# Antibody edits against a transposon-transfer assisting protein

The target is a bacterial transposon-transfer assisting protein, possibly just one domain of it. The binding site is a largely helical surface with hydrophobic side chains bordered by polar and acidic ones.

Target sequence: MMNFTQDERNMMMLYSPGTRSGLCEALTLMKEQLSEDESELFALADSVLRKVSAMDDAAFEKLNLYPD

Starting antibody Fv: VH: QVQLVQSGAEVKKPGSSVKVSCKASGGSFRSDIISWVRQAPGQGLEWMGGIITLLGIANYAQKFQGRVTITADESTSTAYMELSSLRSEDTAVYYCARIYFPSDVLGFDYWGRGTLVTVSS VL: DIQMTQSPSTLSASVGDRVTITCRASEGIGNYLAWYQQKPGKAPKLLIYKASSLESGVPSRFSGSRSGTEFTLTISSLQPDDFATYYCQQISGPPSTFGGGTKVEIK

Structure prediction before any mutation:
């Protein structure tokens, strides 16, 4: 079961266009745009991108970003 | 202190376009997600769209898709909303508002004062 | 699109009353819900974020709660400054949507 931290869920909620491929594209662009002094945001984006890339589209669609 | 300063009121004819500006100060514009929310006289709040400033990626409500364009200029810390093909029902106060990430405050904690756009013949 | 059904649309109350306003989301949004207060001629003001977290500077008589897709804003003892219109907003993803609003009026 793929676990996301609260910060990772917040990033996905704010940056996702609603599809797995779109989120991967957005996070890839984010990593390119961040400066060297934004290393914590870079690490967060990298972590989300790795986890989201490791699942298929069906798993992404079933992903509950809003756990109770 | 974070502040969002919007451009002044406008009177427009049907069929024309309007472009409203929202200048941010007192914070990091680059890390803001800027949204545009309108309110017709006596009506509720309506989200129009927003822009992820860092990425230049905008998202729009389906109702406005094709008529609204939201952009950001990092060099001036200014977001813009342009609404085309104006009609009388577009008469409203247009607000900009922001979410700052990675803050845990996931809501519009700062709003502009609003820009009245009046569409009349 | 996620619809936010807010009720009631208008509420008459007296100073000191306990006021409850409800929003229901048409699908799961987690705790990605905010509450706003708006007075005539003014921009909305953030009260509650993440369903139950109180924004800085907001009086503690305001509280928010969630049960599934139902969200509640409570004012424990209504004050004269609290007569205003209140909106919920889901921020779980684009497009974001607002509830229809609740005007709290003096009885």
């Amino acid at each position: 079961m793929m676990n996301f931290t609260q910060d990772e869920r917040n990033m996905m909620m704010l940056y996702s266009p609603g599809t797995r491929s779109g989120l991967c594209e957005a996070l890839t662009l984010m990593k390119e745009q961040l400066s060297e002094d934004e290393s914590e945001l870079f690490a967060l984006a990298d972590s989300v991108l790795r986890k989201v890339s490791a699942m298929d589209d069906a798993a992404f669609e079933k992903l509950n970003l809003y756990p109770d | 202190q974070v502040q969002l300063v919007q451009s002044g009121a406008e009177v427009k004819k049907p069929g024309s376009s309007v472009k409203v500006s929202c200048k941010a100060s007192g914070g990091s514009f680059r890390s803001d997600i800027i949204s545009w929310v309108r309110q017709a006289p006596g009506q509720g709040l309506e989200w129009m769209g927003g822009i992820i400033t860092l990425l230049g990626i905008a998202n729009y409500a389906q109702k406005f898709q094709g008529r609204v364009t939201i952009t950001a200029d990092e060099s001036t810390s200014t977001a813009y909303m342009e609404l085309s093909s104006l009609r009388s029902e577009d008469t409203a106060v247009y607000y900009c508002a922001r979410i700052y990430f990675p803050s845990d405050v996931l809501g519009f904690d700062y709003w502009g004062r609003g820009t009245l756009v009046t569409v009349s013949s | 699109d996620i619809q936010m059904t807010q009720s009631p649309s208008t509420l008459s109350a007296s100073v000191g009353d306990r006021v409850t306003i409800t929003c229901r989301a048409s699908e799961g949004i987690g705790n990605y819900l905010a509450w706003y207060q708006q007075k005539p001629g003014k921009a909305p003001k953030l009260l509650i974020y993440k369903a139950s977290s109180l924004e800085s500077g907001v009086p503690s008589r305001f509280s928010g709660s969630r049960s599934g897709t139902e969200f509640t804003l409570t004012i424990s003892s209504l004050q004269p400054d609290d007569f205003a219109t209140y909106y919920c907003q889901q921020i779980s993803g684009p497009p974001s949507t607002f509830g229809g609003g609740t005007k709290v009026e003096i009885k």

Structures and binding changes all come from computer prediction, with nothing measured at the bench. Numbering is sequential along each chain. Antibody residues are marked HC (heavy chain) or LC (light chain), and unmarked residues belong to the target.

At the start, HC Phe101 lies among Asn10, Met11, Leu14, Tyr15, Leu41 and Leu44. HC Leu54 and HC Leu55 cover the area around Met30, HC Arg30 forms a salt bridge with Glu38, and LC Tyr32 meets Met13 and Tyr66. Each variant is built from, and compared with, the best design so far, called the incumbent.

## Variant 1

In the model, does HC S31H tighten or loosen the complex? It tightens the modelled complex.

In CDR-H1, HC Ser31 makes no lasting contact with the target. Histidine reaches farther, hydrogen-bonding to Glu38 and resting against Leu41. A polar ring probably suits this boundary between acidic and hydrophobic surface. The edit is carried forward.

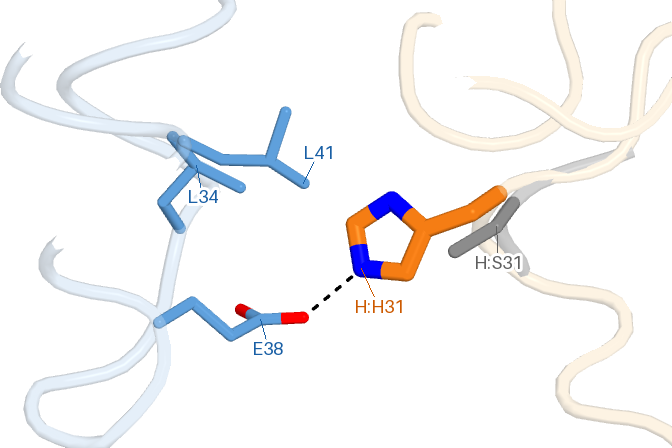
HC S31H with target Leu34, Glu38 and Leu41; in close-ups, the old side chain is gray, the new one orange and target residues blue. Throughout, dashed lines are the polar contacts of just the one model drawn; only those that persist from model to model count as bonds in the text.

## Variant 2

How is binding affected by LC Y32F? Hardly at all, according to the prediction.

LC Tyr32, in CDR-L1, hydrogen-bonds to Asn10 and lies against Met13 and Tyr66. Phenylalanine keeps the nonpolar contacts but lacks the hydroxyl, so that bond appears to contribute little. The incumbent stays.

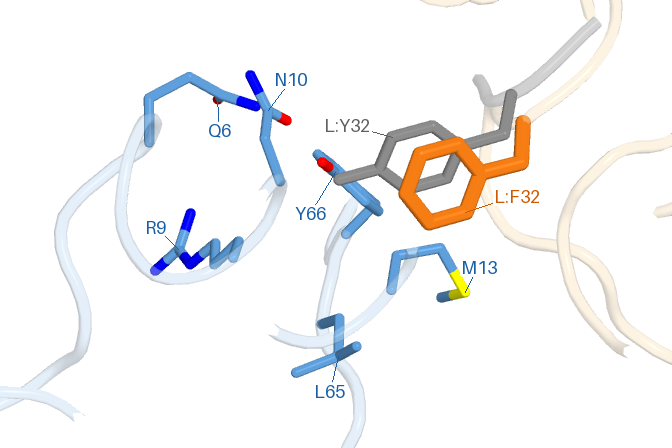
LC Y32F with target Asn10, Met13 and Tyr66.

## Variant 3

In which direction does HC F101W shift affinity? Neither; predicted affinity is about the same.

At this CDR-H3 position, tryptophan touches the same residues as phenylalanine: Asn10, Met11, Leu14, Tyr15, Leu41 and Leu44. The mostly hydrophobic pocket seems to accept a larger aromatic ring without rewarding it. HC Phe101 remains.

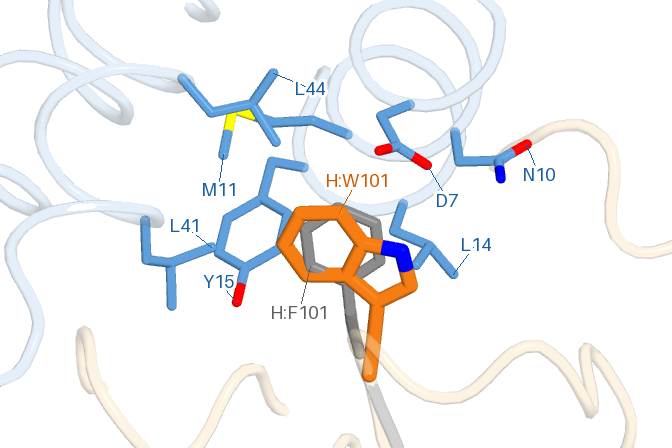
HC F101W with target Met11, Leu14, Tyr15, Leu41 and Leu44.

## Variant 4

Does the LC Y32V variant retain, exceed or fall short of the incumbent's binding? It is predicted to exceed it.

Valine gives up the hydrogen bond to Asn10 while still touching Met13 and Tyr66. Elsewhere, HC His31 now also packs against Glu38. Phenylalanine shed the same bond without benefit, so valine's compactness may be what helps, perhaps letting the Fv settle more comfortably. This variant becomes the incumbent.

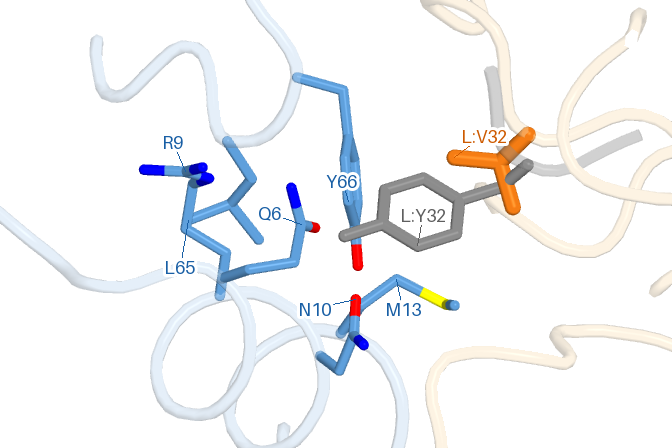
LC Y32V with target Asn10, Met13 and Tyr66.

## Variant 5

Is binding lost with HC L106I/LC S92N? No, the model preserves it.

In CDR-H3, HC Leu106 touches Asn10 and Met13, whereas isoleucine touches Asn10 and Leu14. In CDR-L3, LC Asn92 makes fuller contact with Met13 than serine did. LC Lys50 also gains a hydrogen bond to Asn10 and contact with Tyr66. These rearrangements bring no net advantage, and neither edit is kept.

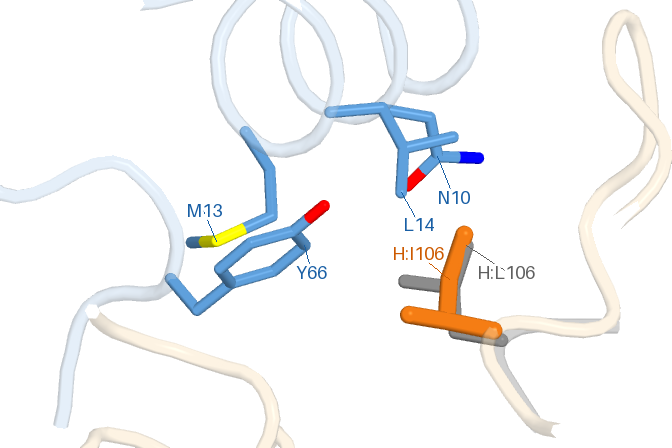
HC L106I with target Asn10, Met13, Leu14 and Tyr66.

## Variant 6

How does the HC L55D variant bind compared with the incumbent? It is expected to bind more weakly.

HC Leu55, in CDR-H2, nestles among Tyr15, Ala26, Leu29 and Met30. Aspartate holds on to Leu29 alone. HC Ile57 picks up Ala26, but HC Phe101 loses Tyr15. A short, charged side chain probably covers this hydrophobic patch poorly and is costly to remove from water. Leucine stays.

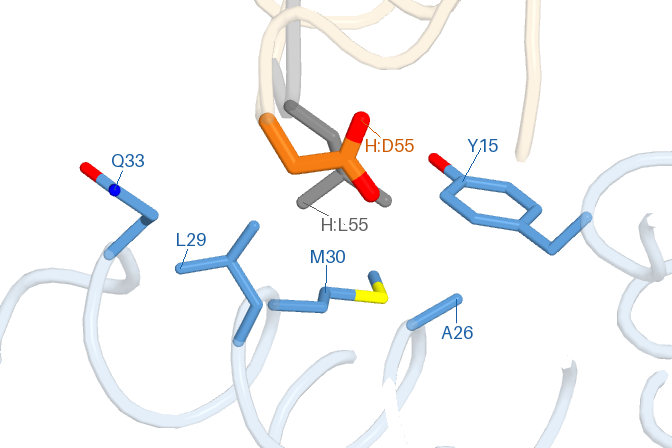
HC L55D with target Tyr15, Ala26, Leu29 and Met30.

## Variant 7

Does HC L106I on its own tighten or loosen the complex? Neither; computed binding is essentially level.

Isoleucine again exchanges Met13 for Leu14 while keeping Asn10. The new LC Lys50 contacts with Asn10 and Tyr66 reappear, so they do not require LC S92N. These equally sized hydrophobic side chains seem interchangeable here, and the incumbent stands.

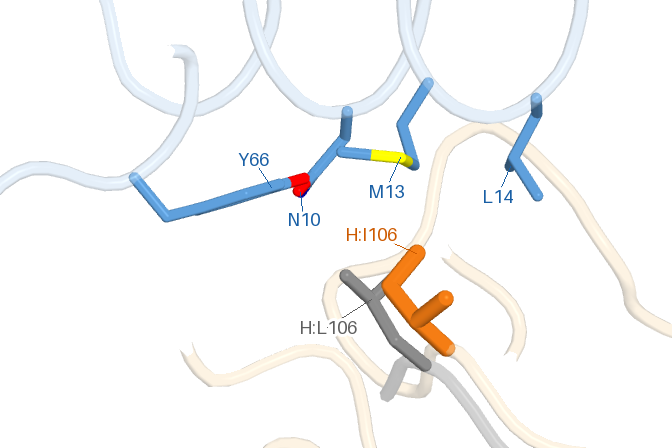
HC L106I with target Asn10, Met13, Leu14 and Tyr66.

## Variant 8

What does HC F101L do to binding? It lowers predicted binding.

Leucine retains Met11 and Tyr15 but loses Asn10, Leu14, Leu41 and Leu44. Since tryptophan is tolerated, the pocket appears to need the breadth of an aromatic ring as well as hydrophobicity. The edit is dropped.

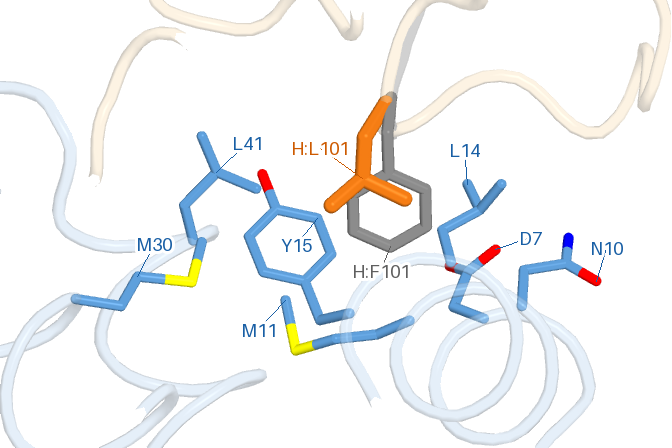
HC F101L with target Met11, Leu14, Tyr15 and Leu41.

## Variant 9

Which way does HC I33F/LC N31K move affinity? Upward; predicted affinity rises.

In CDR-H1, HC Ile33 touches Leu14, and phenylalanine extends that contact to Tyr15. In CDR-L1, LC Asn31 only grazes Tyr66, whereas the longer lysine lies against it. HC Leu106 gains Leu14, and LC Lys50 engages Asn10 and Tyr66. Meanwhile, packing is lost between HC His31 and Glu38, HC Leu54 and Leu34, and HC Phe101 and Tyr15.

Better coverage of the target's tyrosines may explain the gain, though it cannot be assigned to either edit. Both are carried forward.

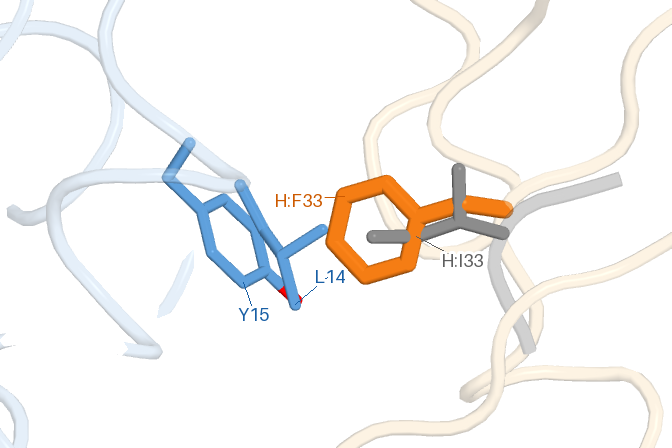
HC I33F with target Leu14 and Tyr15.

## Variant 10

Does HC F101L/D104V match, surpass or trail the incumbent's binding? It trails far behind in the prediction.

HC Leu101 touches only Leu14 and Tyr15, giving up Asn10, Met11, Leu41 and Leu44. Nearby in CDR-H3, HC Asp104 hydrogen-bonds to Asn10, while valine finds no stable partner. HC Phe33 also loses Leu14 and Tyr15, and LC Lys50 loses a hydrogen bond to Gln6. The underfilled pocket is a likely contributor, but this pair cannot reveal valine's share. Both edits are discarded.

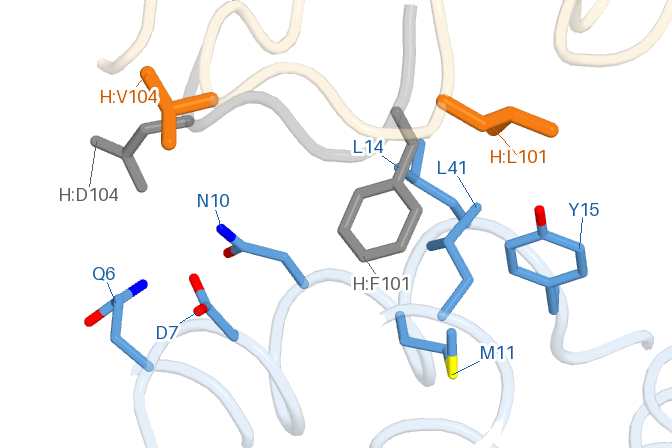
HC F101L/D104V with target Asn10, Met11, Leu14, Tyr15 and Leu41.

## Variant 11

Is binding lost with HC D104P? No, it is predicted to hold.

Proline merely brushes Asn10, without aspartate's hydrogen bond. LC Lys50 also loses its bond to Asn10, while HC Leu106 gains contact with Tyr66. Either those bonds matter little, or the new packing and a stiffer loop compensate. HC Asp104 stays.

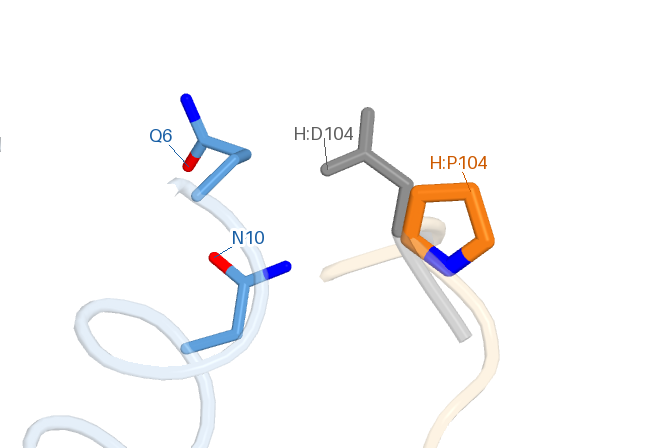
HC D104P with target Gln6 and Asn10.

## Variant 12

How does HC F33W/L106A bind relative to the incumbent? Much more weakly, in the model.

HC Trp33 keeps Leu14 but loses Tyr15. HC Leu106 covers Asn10, Met13 and Leu14, whereas alanine scarcely reaches Met13. The LC Lys50 bond to Gln6 also disappears. Alanine may leave a gap, tryptophan may fit awkwardly, or both; their effects are not separated. Neither edit is kept.

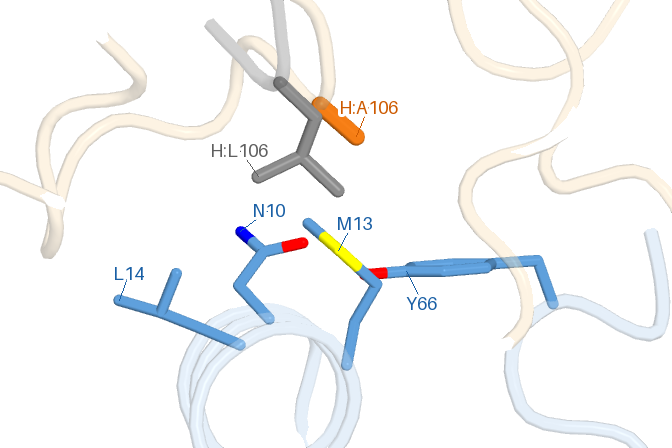
HC L106A with target Asn10, Met13, Leu14 and Tyr66.

## Variant 13

Does LC I91L make the complex tighter or looser? Neither, as far as the model shows.

At this CDR-L3 position, isoleucine and leucine both have only glancing contact with Met13. A conservative change so far toward the interface's edge probably has little to act on. The incumbent remains.

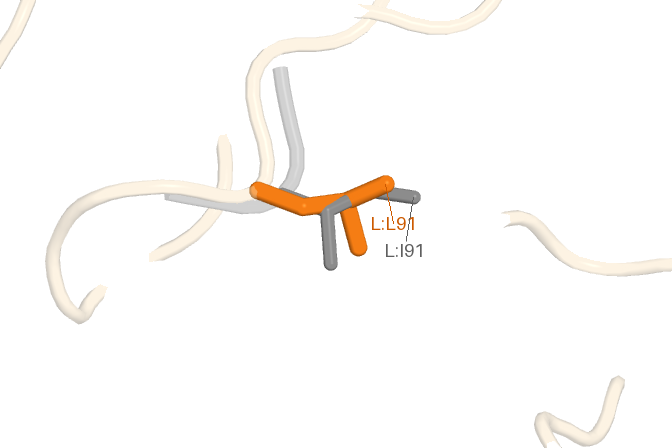
LC I91L, with no target residue near enough to draw.

## Variant 14

How is binding affected by HC F101L alone in the present incumbent? Predicted binding falls sharply.

Leucine again touches just Leu14 and Tyr15, abandoning Asn10, Met11, Leu41 and Leu44. HC Phe33 loses Leu14 and Tyr15, and LC Lys31 loses Tyr66, suggesting that the aromatic ring helps position other loops too. This edit is thus enough to produce a large drop like that of variant 10, without HC D104V. Phenylalanine is retained.

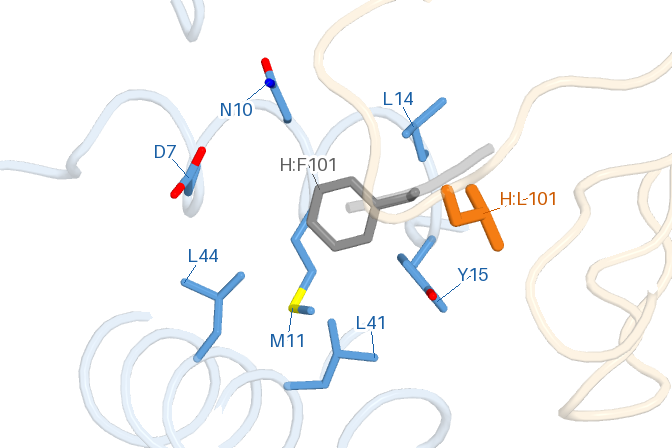
HC F101L with target Met11, Leu14, Tyr15, Leu41 and Leu44.

## Variant 15

In which direction does HC L54V/LC K31S shift affinity? Steeply downward, by the model's estimate.

In CDR-H2, HC Leu54 touches Met30 and Gln33, but valine reaches only Gln33. LC Ser31 keeps little of lysine's contact with Tyr66. HC Pro102 loses Leu41 and LC Lys50 loses its bond to Gln6, although HC Asp104 now bonds to Gln6 and HC Leu106 meets Tyr66. Shortening side chains on both flanks plausibly loosens the fit, but neither edit can be singled out. The incumbent stays.

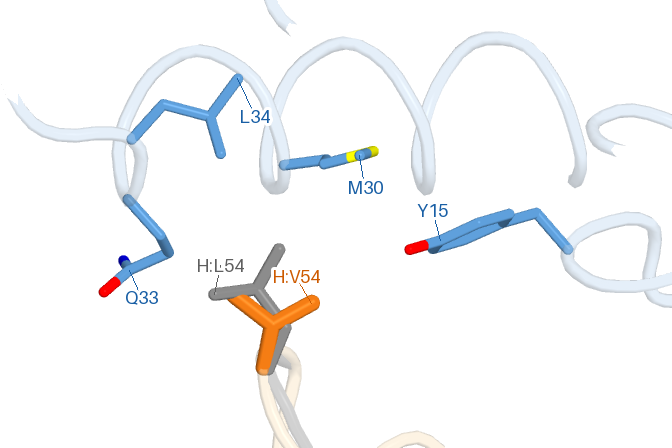
HC L54V with target Tyr15, Met30, Gln33 and Leu34.

## Variant 16

Does LC S92T retain, exceed or fall short of the incumbent's binding? It is predicted to retain it.

Threonine's extra methyl group turns serine's marginal touch on Met13 into fuller contact. As with asparagine in variant 5, no advantage follows, suggesting that this contact adds little. The edit is not kept.

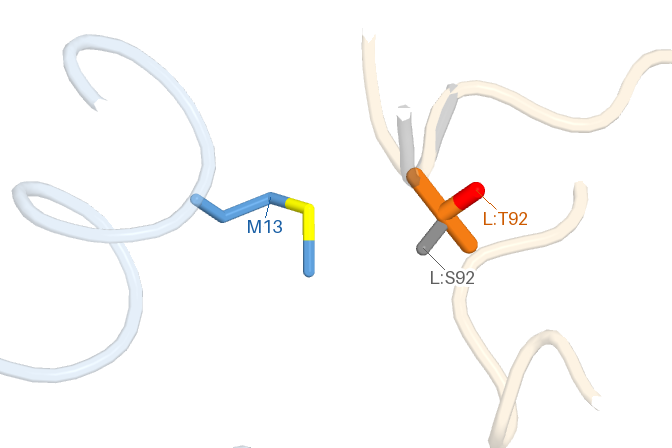
LC S92T with target Met13.

## The resulting design

The best design overall is variant 9, carrying HC S31H/I33F and LC N31K/Y32V. Its predicted binding is far better than that of the starting Fv, and its interface is modelled with confidence.

Final sequence: VH: QVQLVQSGAEVKKPGSSVKVSCKASGGSFRHDFISWVRQAPGQGLEWMGGIITLLGIANYAQKFQGRVTITADESTSTAYMELSSLRSEDTAVYYCARIYFPSDVLGFDYWGRGTLVTVSS VL: DIQMTQSPSTLSASVGDRVTITCRASEGIGKVLAWYQQKPGKAPKLLIYKASSLESGVPSRFSGSRSGTEFTLTISSLQPDDFATYYCQQISGPPSTFGGGTKVEIK

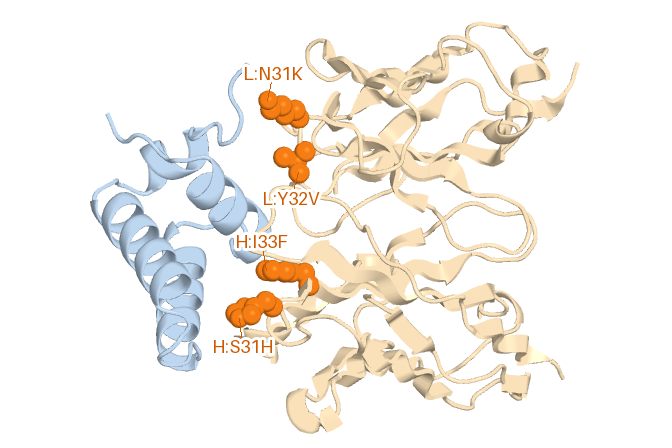
The final complex, with the target pale blue, the binder pale orange and side chains that differ from the start as orange spheres.

## What the target wants

The predictions favor an aromatic side chain at HC 101, phenylalanine or tryptophan, filling the pocket around Met11, Leu14, Leu41 and Leu44. They also favor hydrophobic leucine at HC 55 against Tyr15, Ala26, Leu29 and Met30. At the borders, histidine at HC 31 joins HC Arg30 in engaging Glu38, and compact valine at LC 32 outperforms aromatic rings beside Met13 and Tyr66.

Phenylalanine at HC 33 and lysine at LC 31 are favored as a pair, reaching Tyr15 and Tyr66 respectively. HC 106 accepts leucine or isoleucine. The hydrogen bonds to Asn10 appear dispensable, and the edits tried at LC 91 and LC 92 make little difference.

The predictions argue against leucine at HC 101, aspartate at HC 55, and the combinations HC F33W/L106A and HC L54V/LC K31S, all of which leave hydrophobic target surface less well covered.